Student: The target is the human U11/U12 small nuclear ribonucleoprotein 25 kDa protein: MDVFQEGLAMVVQDPLLCDLPIQVTLEEVNSQIALEYGQAMTVRVCKMDGEVMPVVVVQSATVLDLKKAIQRYVQLKQEREGGIQHISWSYVWRTYHLTSAGEKLTEDRKKLRDYGIRNRDEVSFIKKLRQK

The starting design is a 93-residue minibinder: SEEALAELRAEEERNQRRARRHFQEYIEAVREHARERIAEIRREAAEGEDMSEAEAAAEIARVQAFSRRKTSRYREDLGKLLGILSSYYKNQQ

The two are predicted to dock like this:
């Protein structure tokens, strides 16, 4: 274990408020600033197991942008928690639709706001009807 | 041995540079975004959007307060990390 990483982890353990996770990337800092200035929004993505992922996207994000942001969020979480879990995102997107307020998000290039999705709104997974 | 001590000093210097670079990048990002946001607010107020001079001043103040808070926190964290590194390397000698 790297003493720099251990020291950084000790510093970031202050628990209070809007603190960024241990080993925060510059990408995450930029996202936090965009949230503060109202240029981004948090989409609450509900996993099949009931866990909620607070995924950050720009206000003008499309469904495809949200899918990419979900993948990045999961990748970063796995890297930080030391988990070894291989996820086939091609399988996931073949098997499931994202859904919000009963509407399936089927058009990758359509903006989330055109589906009525706003800051802190929920999006979840629903299994596609066709069996493959 | 003299080689081992020289290695520890070099490692300490590298990790001190890592720490400073790590937090300086965050501070620079915060400051750059604040400048850009303030310029945007001033343009919106000047162009006669739905933002008065008083509203623009209030929003600029919020941006500046956020920038100061984040910069101060990152400097605090850097100081703590440098202290941890210093104690670690003192104990290795």
């Amino acid at each position: 274990m790297d003493v720099f990483q251990e020291g950084l982890a000790m510093v970031v353990q202050d628990p209070l408020l809007c603190d960024l996770p241990i080993q925060v990337t510059l990408e995450e800092v930029n996202s936090q600033i965009a949230l503060e200035y109202g240029q981004a929004m948090t989409v609450r993505v509900c996993k099949m197991d009931g866990e909620v992922m607070p995924v950050v996207v720009v206000q003008s994000a499309t469904v495809l942008d949200l899918k990419k942001a979900i993948q990045r969020y999961v990748q970063l979480k796995q890297e930080r928690e030391g988990g070894i879990q291989h996820i086939s995102w091609s399988y996931v997107w073949r098997t499931y639709h994202l859904t919000s307020a009963g509407e399936k998000l089927t058009e990758d290039r359509k903006k989330l706001r055109d589906y009525g999705i706003r800051n802190r709104d929920e999006v979840s997974f629903i299994k596609k009807l066709r069996q493959k | 041995s003299e080689e081992a001590l020289a290695e520890l000093r070099a490692e300490e210097e590298r990790n001190q540079r890592r720490a400073r670079r790590h937090f300086q990048e965050y501070i620079e990002a915060v400051r750059e975004h604040a400048r850009e946001r303030i310029a945007e607010i001033r343009r919106e107020a000047a162009e006669g959007e739905d933002m008065s001079e008083a509203e623009a001043a209030a929003e600029i103040a919020r941006v500046q307060a956020f920038s100061r808070r984040k910069t101060s926190r990152y400097r605090e964290d850097l100081g703590k990390l440098l202290g941890i590194l210093s104690s670690y390397y003192k104990n290795q000698q």

What is the site like?

Tutor: One helical stretch of the target offers hydrophobic V3, F4, L8, M10 and V11, with acidic D2 just before it. A loop mixes nonpolar L17, I22 and V24 with D14, D19 and Q23, and another helical stretch presents L26, V29, I33 and Y37. The binder has two helices and starts without a reliable placement on the target. All the structures and binding effects here are computed, so they are plausible guesses rather than measurements.

Student: What happens with A19W in the binder's first helix and Y88A in its second?

Tutor: Computed binding goes down, so the starting design remains the current lead. One substitution adds a large ring and the other removes one. Neither design has a dependable pose, so contacts cannot explain the difference.

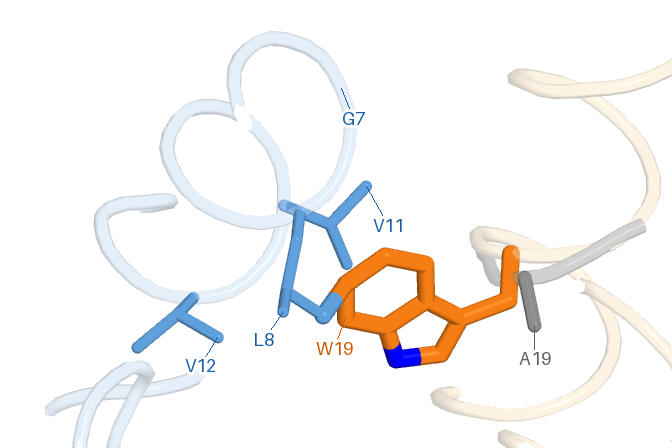
Binder substitution A19W near target G7, L8, V11 and V12, with the old binder overlaid on the new pose, the old side chain gray, the new one orange and target residues blue. In every panel, a dashed line is a polar contact in that particular model; a bond that most other predictions lack is treated as absent in the text.

Student: What about D77L, in the second helix?

Tutor: It is predicted to improve binding, and this mutant becomes the current lead. The binder now settles into a defined position, with L77 against target V11 and L17. Burying a charged aspartate beside those hydrophobic side chains would be costly, whereas leucine can cover them, which probably explains the gain.

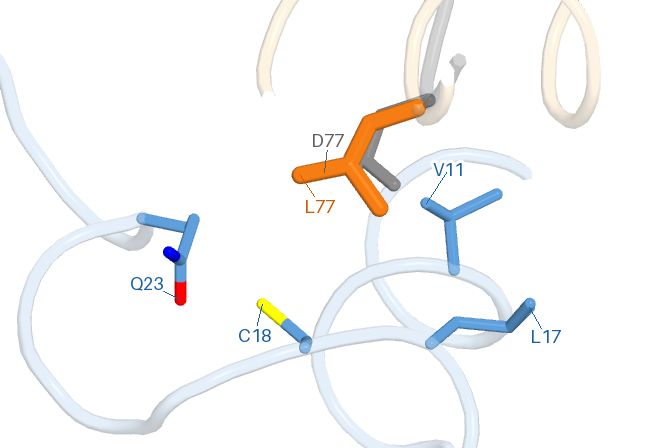
Binder substitution D77L with target V11, L17, C18 and Q23.

Student: With L77 in place, how does F66R in the same helix fare?

Tutor: Computed binding falls sharply. In the current lead, F66 lies against target I33, E36 and Y37, but the mutant cannot be placed with confidence. Arginine might seem a good partner for target E36, yet it is probably a poor replacement for a flat, nonpolar ring against the isoleucine and tyrosine.

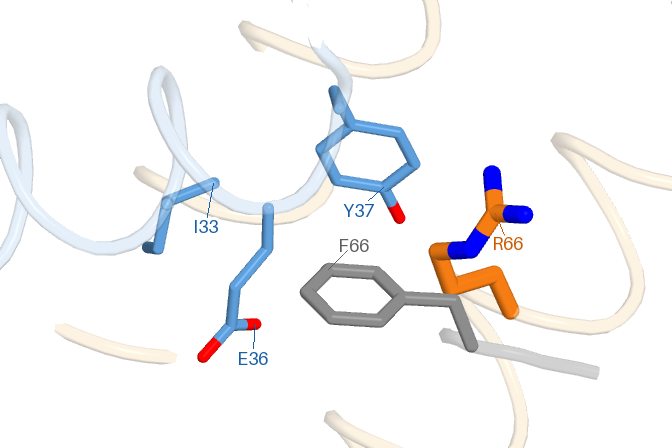
Binder substitution F66R beside target I33, E36 and Y37.

Student: And Y74V with L81M, both in the second helix?

Tutor: The pair is predicted to impair binding severely. Binder Y74 only grazes target Q23 and V29, while L81 nestles among target F4, G7, L8 and V11. With both replaced, the pose becomes uncertain. Flexible methionine may fit that patch less well than leucine, but losing the tyrosine could also matter.

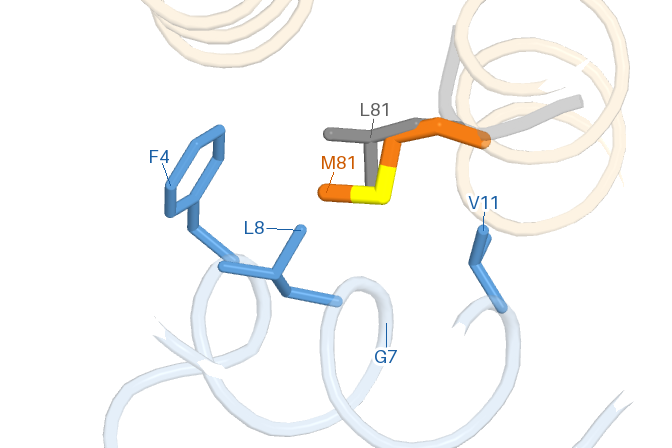
Binder substitution L81M among target F4, G7, L8 and V11.

Student: What do R18L and H22F do in the first helix?

Tutor: They bring a large drop in computed binding. Binder R18 forms a salt bridge with target D2 and leans on F4, while binder H22 meets target F4 and L8. The mutant has no convincing placement. Leucine cannot form the salt bridge, and phenylalanine is bulkier and less polar than histidine, so either could be responsible.

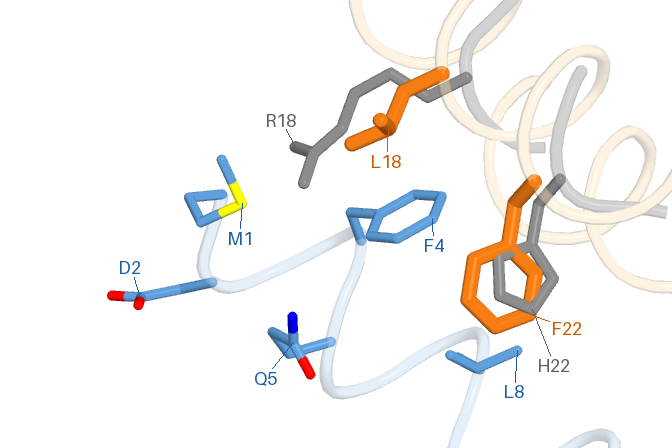
Binder substitutions R18L and H22F with target M1, D2, F4, Q5 and L8.

Student: Back at position 77, what does L77F do?

Tutor: Computed binding goes down, and L77 stays. Phenylalanine keeps leucine's contacts with target V11 and L17 and also reaches I22. Elsewhere, binder A19 meets target F4, and binder H22 and Y26 gain contacts with target V24, but binder F66 loses target Y37. Perhaps the larger ring shifts the binder, and the added contacts do not repay that disturbance.

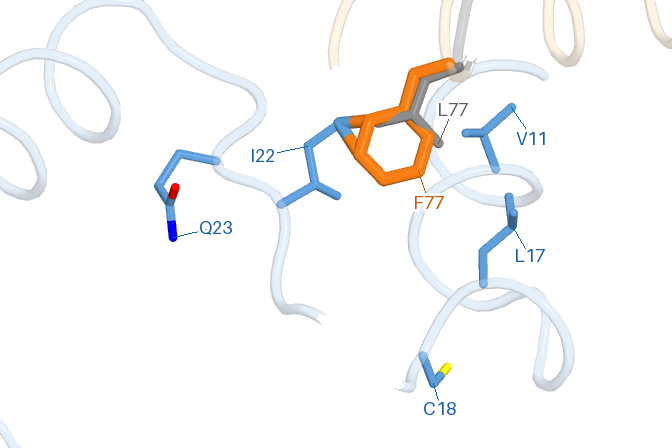
Binder substitution L77F with target V11, L17, C18, I22 and Q23.

Student: How about E40S in the first helix, together with F66V?

Tutor: This mutant is predicted to bind far more weakly. Binder E40 only brushes target Q39, whereas F66 covers the patch around target I33 and Y37, and no reliable pose survives their replacement. Valine may be too short for that patch, and it favors helices less, though E40S could contribute too.

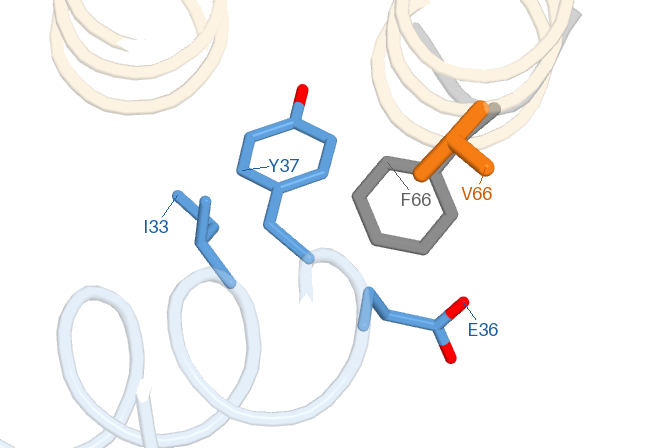
Binder substitution F66V near target I33, E36 and Y37.

Student: What comes of H22I and R37K, both in the first helix?

Tutor: Computed binding drops steeply. In the current lead, H22 touches target F4 and L8, and binder R37 rests on target Y37. The mutant's placement is too uncertain to assign contacts. Isoleucine lacks histidine's ring, and lysine keeps arginine's charge without its flat guanidinium group, so shape may matter at either position.

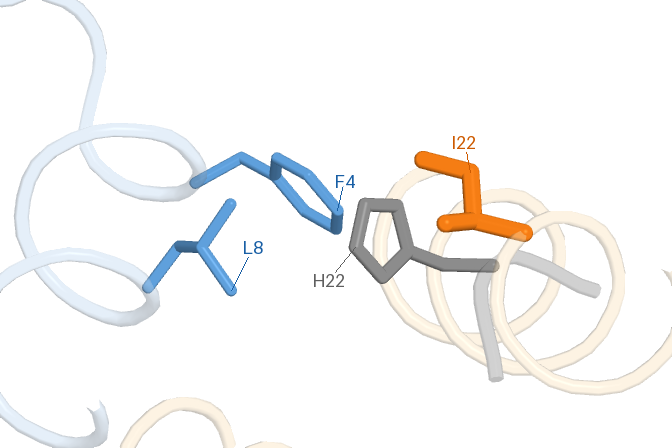
Binder substitution H22I beside target F4 and L8.

Student: And N15V in the first helix, paired with F66H?

Tutor: Together they are predicted to impair binding greatly. Binder N15 has only glancing contact with target V3 and F4, and the mutant again lacks a settled pose. Histidine is aromatic, but may be too small and polar to replace F66 against target I33 and Y37. That fits the other substitutions at 66, although N15V cannot be ruled out.

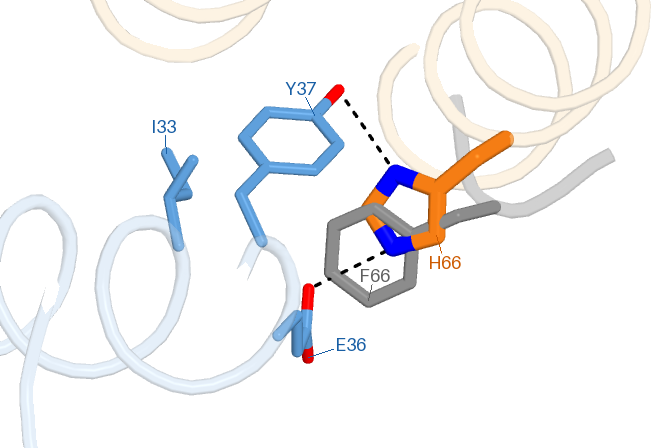
Binder substitution F66H with target I33, E36 and Y37.

Student: What if H22I comes with R18E?

Tutor: Computed binding goes down. Both new side chains still touch target F4, but position 18 loses its salt bridge to target D2, and position 22 loses target L8. Glutamate may also repel that aspartate. New packing by binder N15, E25 and Y26, on target F4, L26 and V24 respectively, apparently does not compensate. The pose holds here, so H22I does not always abolish it.

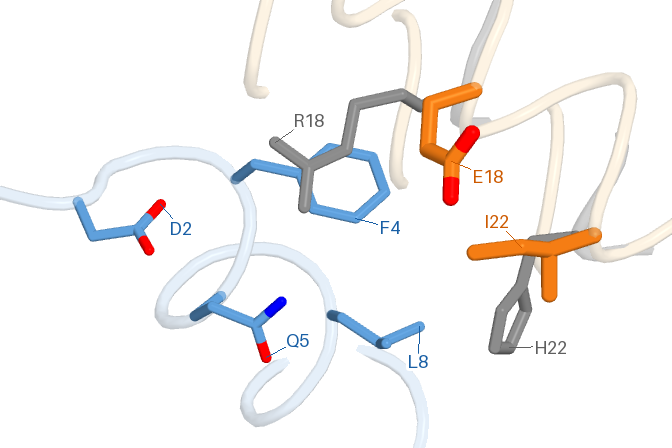
Binder substitutions R18E and H22I with target D2, F4, Q5 and L8.

Student: How do E76Y and L82R fare in the second helix?

Tutor: Computed binding goes up slightly, and both join L77 in the current lead. Neither original residue has a consistent target contact. Y76 now lies against target L17, R82 still has no steady partner, and binder Y89 picks up target V3. Extending the nonpolar contact beside binder L77 is a plausible cause, but neither substitution appears alone.

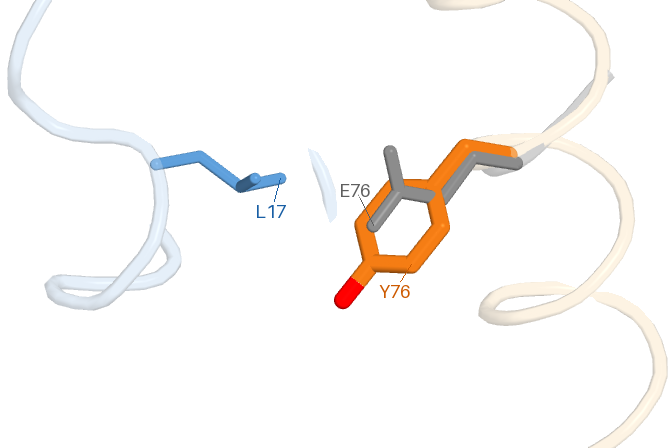
Binder substitution E76Y beside target L17.

Student: What does L81H do on that background?

Tutor: It is predicted to impair binding slightly, so L81 stays. Histidine keeps the packing against target F4, G7, L8 and V11 and adds hydrogen bonds to the backbone of F4 and L8. Binder K70 gains polar contacts with target D19 and Q32, while binder Y26 gains packing on target V24 but loses its hydrogen bond to the T25 backbone. The new bonds may not quite repay the cost of taking a polar ring out of water.

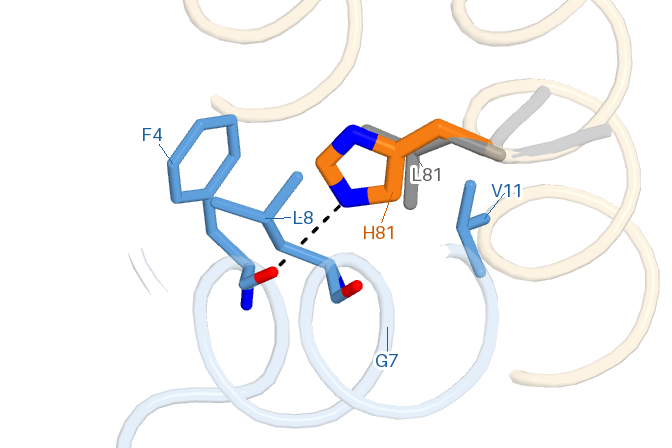
Binder substitution L81H among target F4, G7, L8 and V11.

Student: And Y26F in the first helix, with A54E in the second?

Tutor: There is a small rise in computed binding, making this mutant the current lead. Binder Y26 hydrogen-bonds to the backbone of target V24 and T25. F26 gives up those bonds, keeps the packing against target T25, L26 and V29, and adds V24. New hydrogen bonds link binder H22 to the target V24 backbone and binder K70 to target Q32. The hydroxyl therefore seems dispensable. Position 54 has no lasting target contact before or after, but A54E may still share the credit.

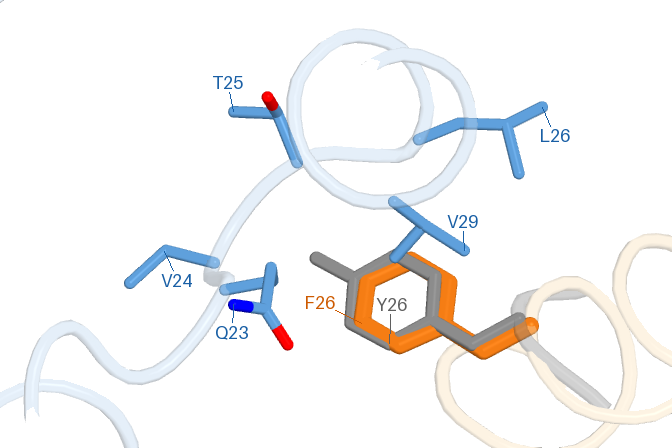
Binder substitution Y26F with target Q23, V24, T25, L26 and V29.

Student: What about R18E with Y89F, near the end of the second helix?

Tutor: The pair is predicted to impair binding and is not kept. F89 touches target V3 as tyrosine does, and E18 still meets target F4, but the salt bridge to target D2 is gone. Binder Y74 also loses its hydrogen bond to target Q23, though binder N15, R73 and I84 gain contacts. Both mutants carrying R18E fall behind, which suggests that the charge matters, although each has a second substitution.

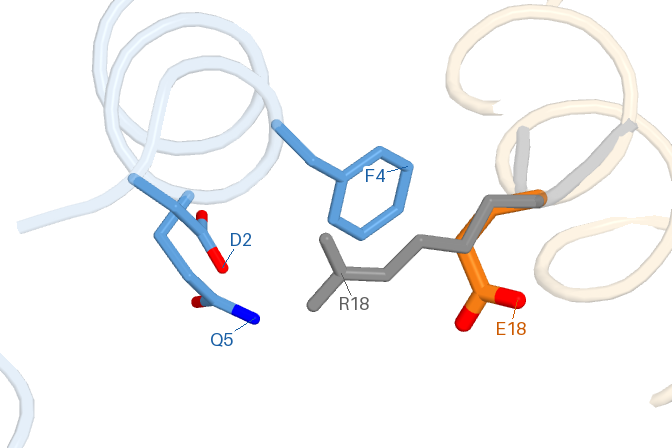
Binder substitution R18E near target D2, F4 and Q5.

Student: How does R37E do alongside K70N in the second helix?

Tutor: Computed binding declines, leaving the current lead unchanged. E37 retains contact with target Y37 and adds a hydrogen bond to target Q39. However, binder K70 hydrogen-bonds to target Q23 and Q32, whereas N70 scarcely reaches Q32. Binder H22 also loses its bond to the target V24 backbone, while binder F66 and R73 gain some packing. Asparagine may simply be too short, but its effect cannot be separated from the charge reversal at 37.

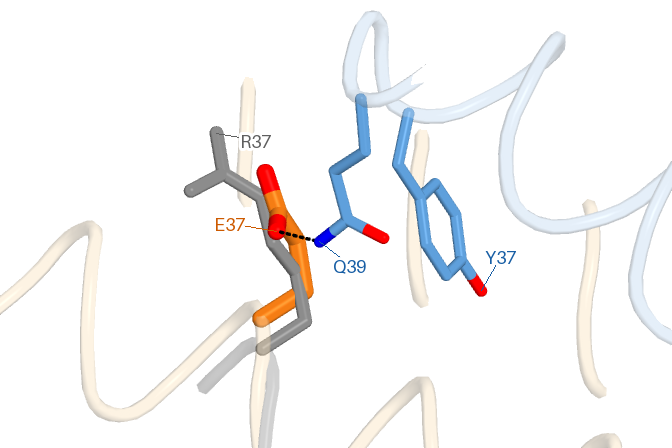
Binder substitution R37E with target Y37 and Q39.

Student: Which design comes out best overall?

Tutor: The one carrying Y26F, A54E, E76Y, D77L and L82R. Its computed binding is far better than the starting design's, and its interface is predicted with moderate confidence.

Its sequence is: SEEALAELRAEEERNQRRARRHFQEFIEAVREHARERIAEIRREAAEGEDMSEEEAAAEIARVQAFSRRKTSRYRYLLGKLRGILSSYYKNQQ

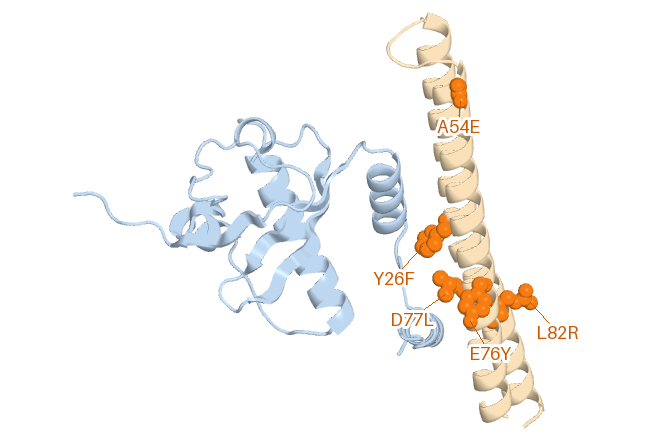
The whole final complex, with the target pale blue, the binder pale orange and side chains that differ from the start as orange spheres.

Student: So what does this target want from a binder?

Tutor: The predictions favor well-fitted hydrophobic side chains along the binder's second helix. The clearest cases are leucine at 77 against target V11 and L17, and phenylalanine at 66 against target I33 and Y37. Leucine at 81 suits the patch around target F4 and L8. With weaker support from paired substitutions, they favor tyrosine at 76 against target L17 and, on the first helix, phenylalanine at 26 against target V24, L26 and V29.

Around that core, they favor keeping binder R18 for target D2, binder H22 for target F4, L8 and the V24 backbone, binder R37 for target Y37, and binder K70 for target Q23 and Q32, though none of these is changed alone. They disfavor aspartate or a bulky ring at 77, charged, polar or small replacements at 66, and probably an acid at 18. Extra contacts alone are a poor guide, since several mutants gain them while computed binding goes down.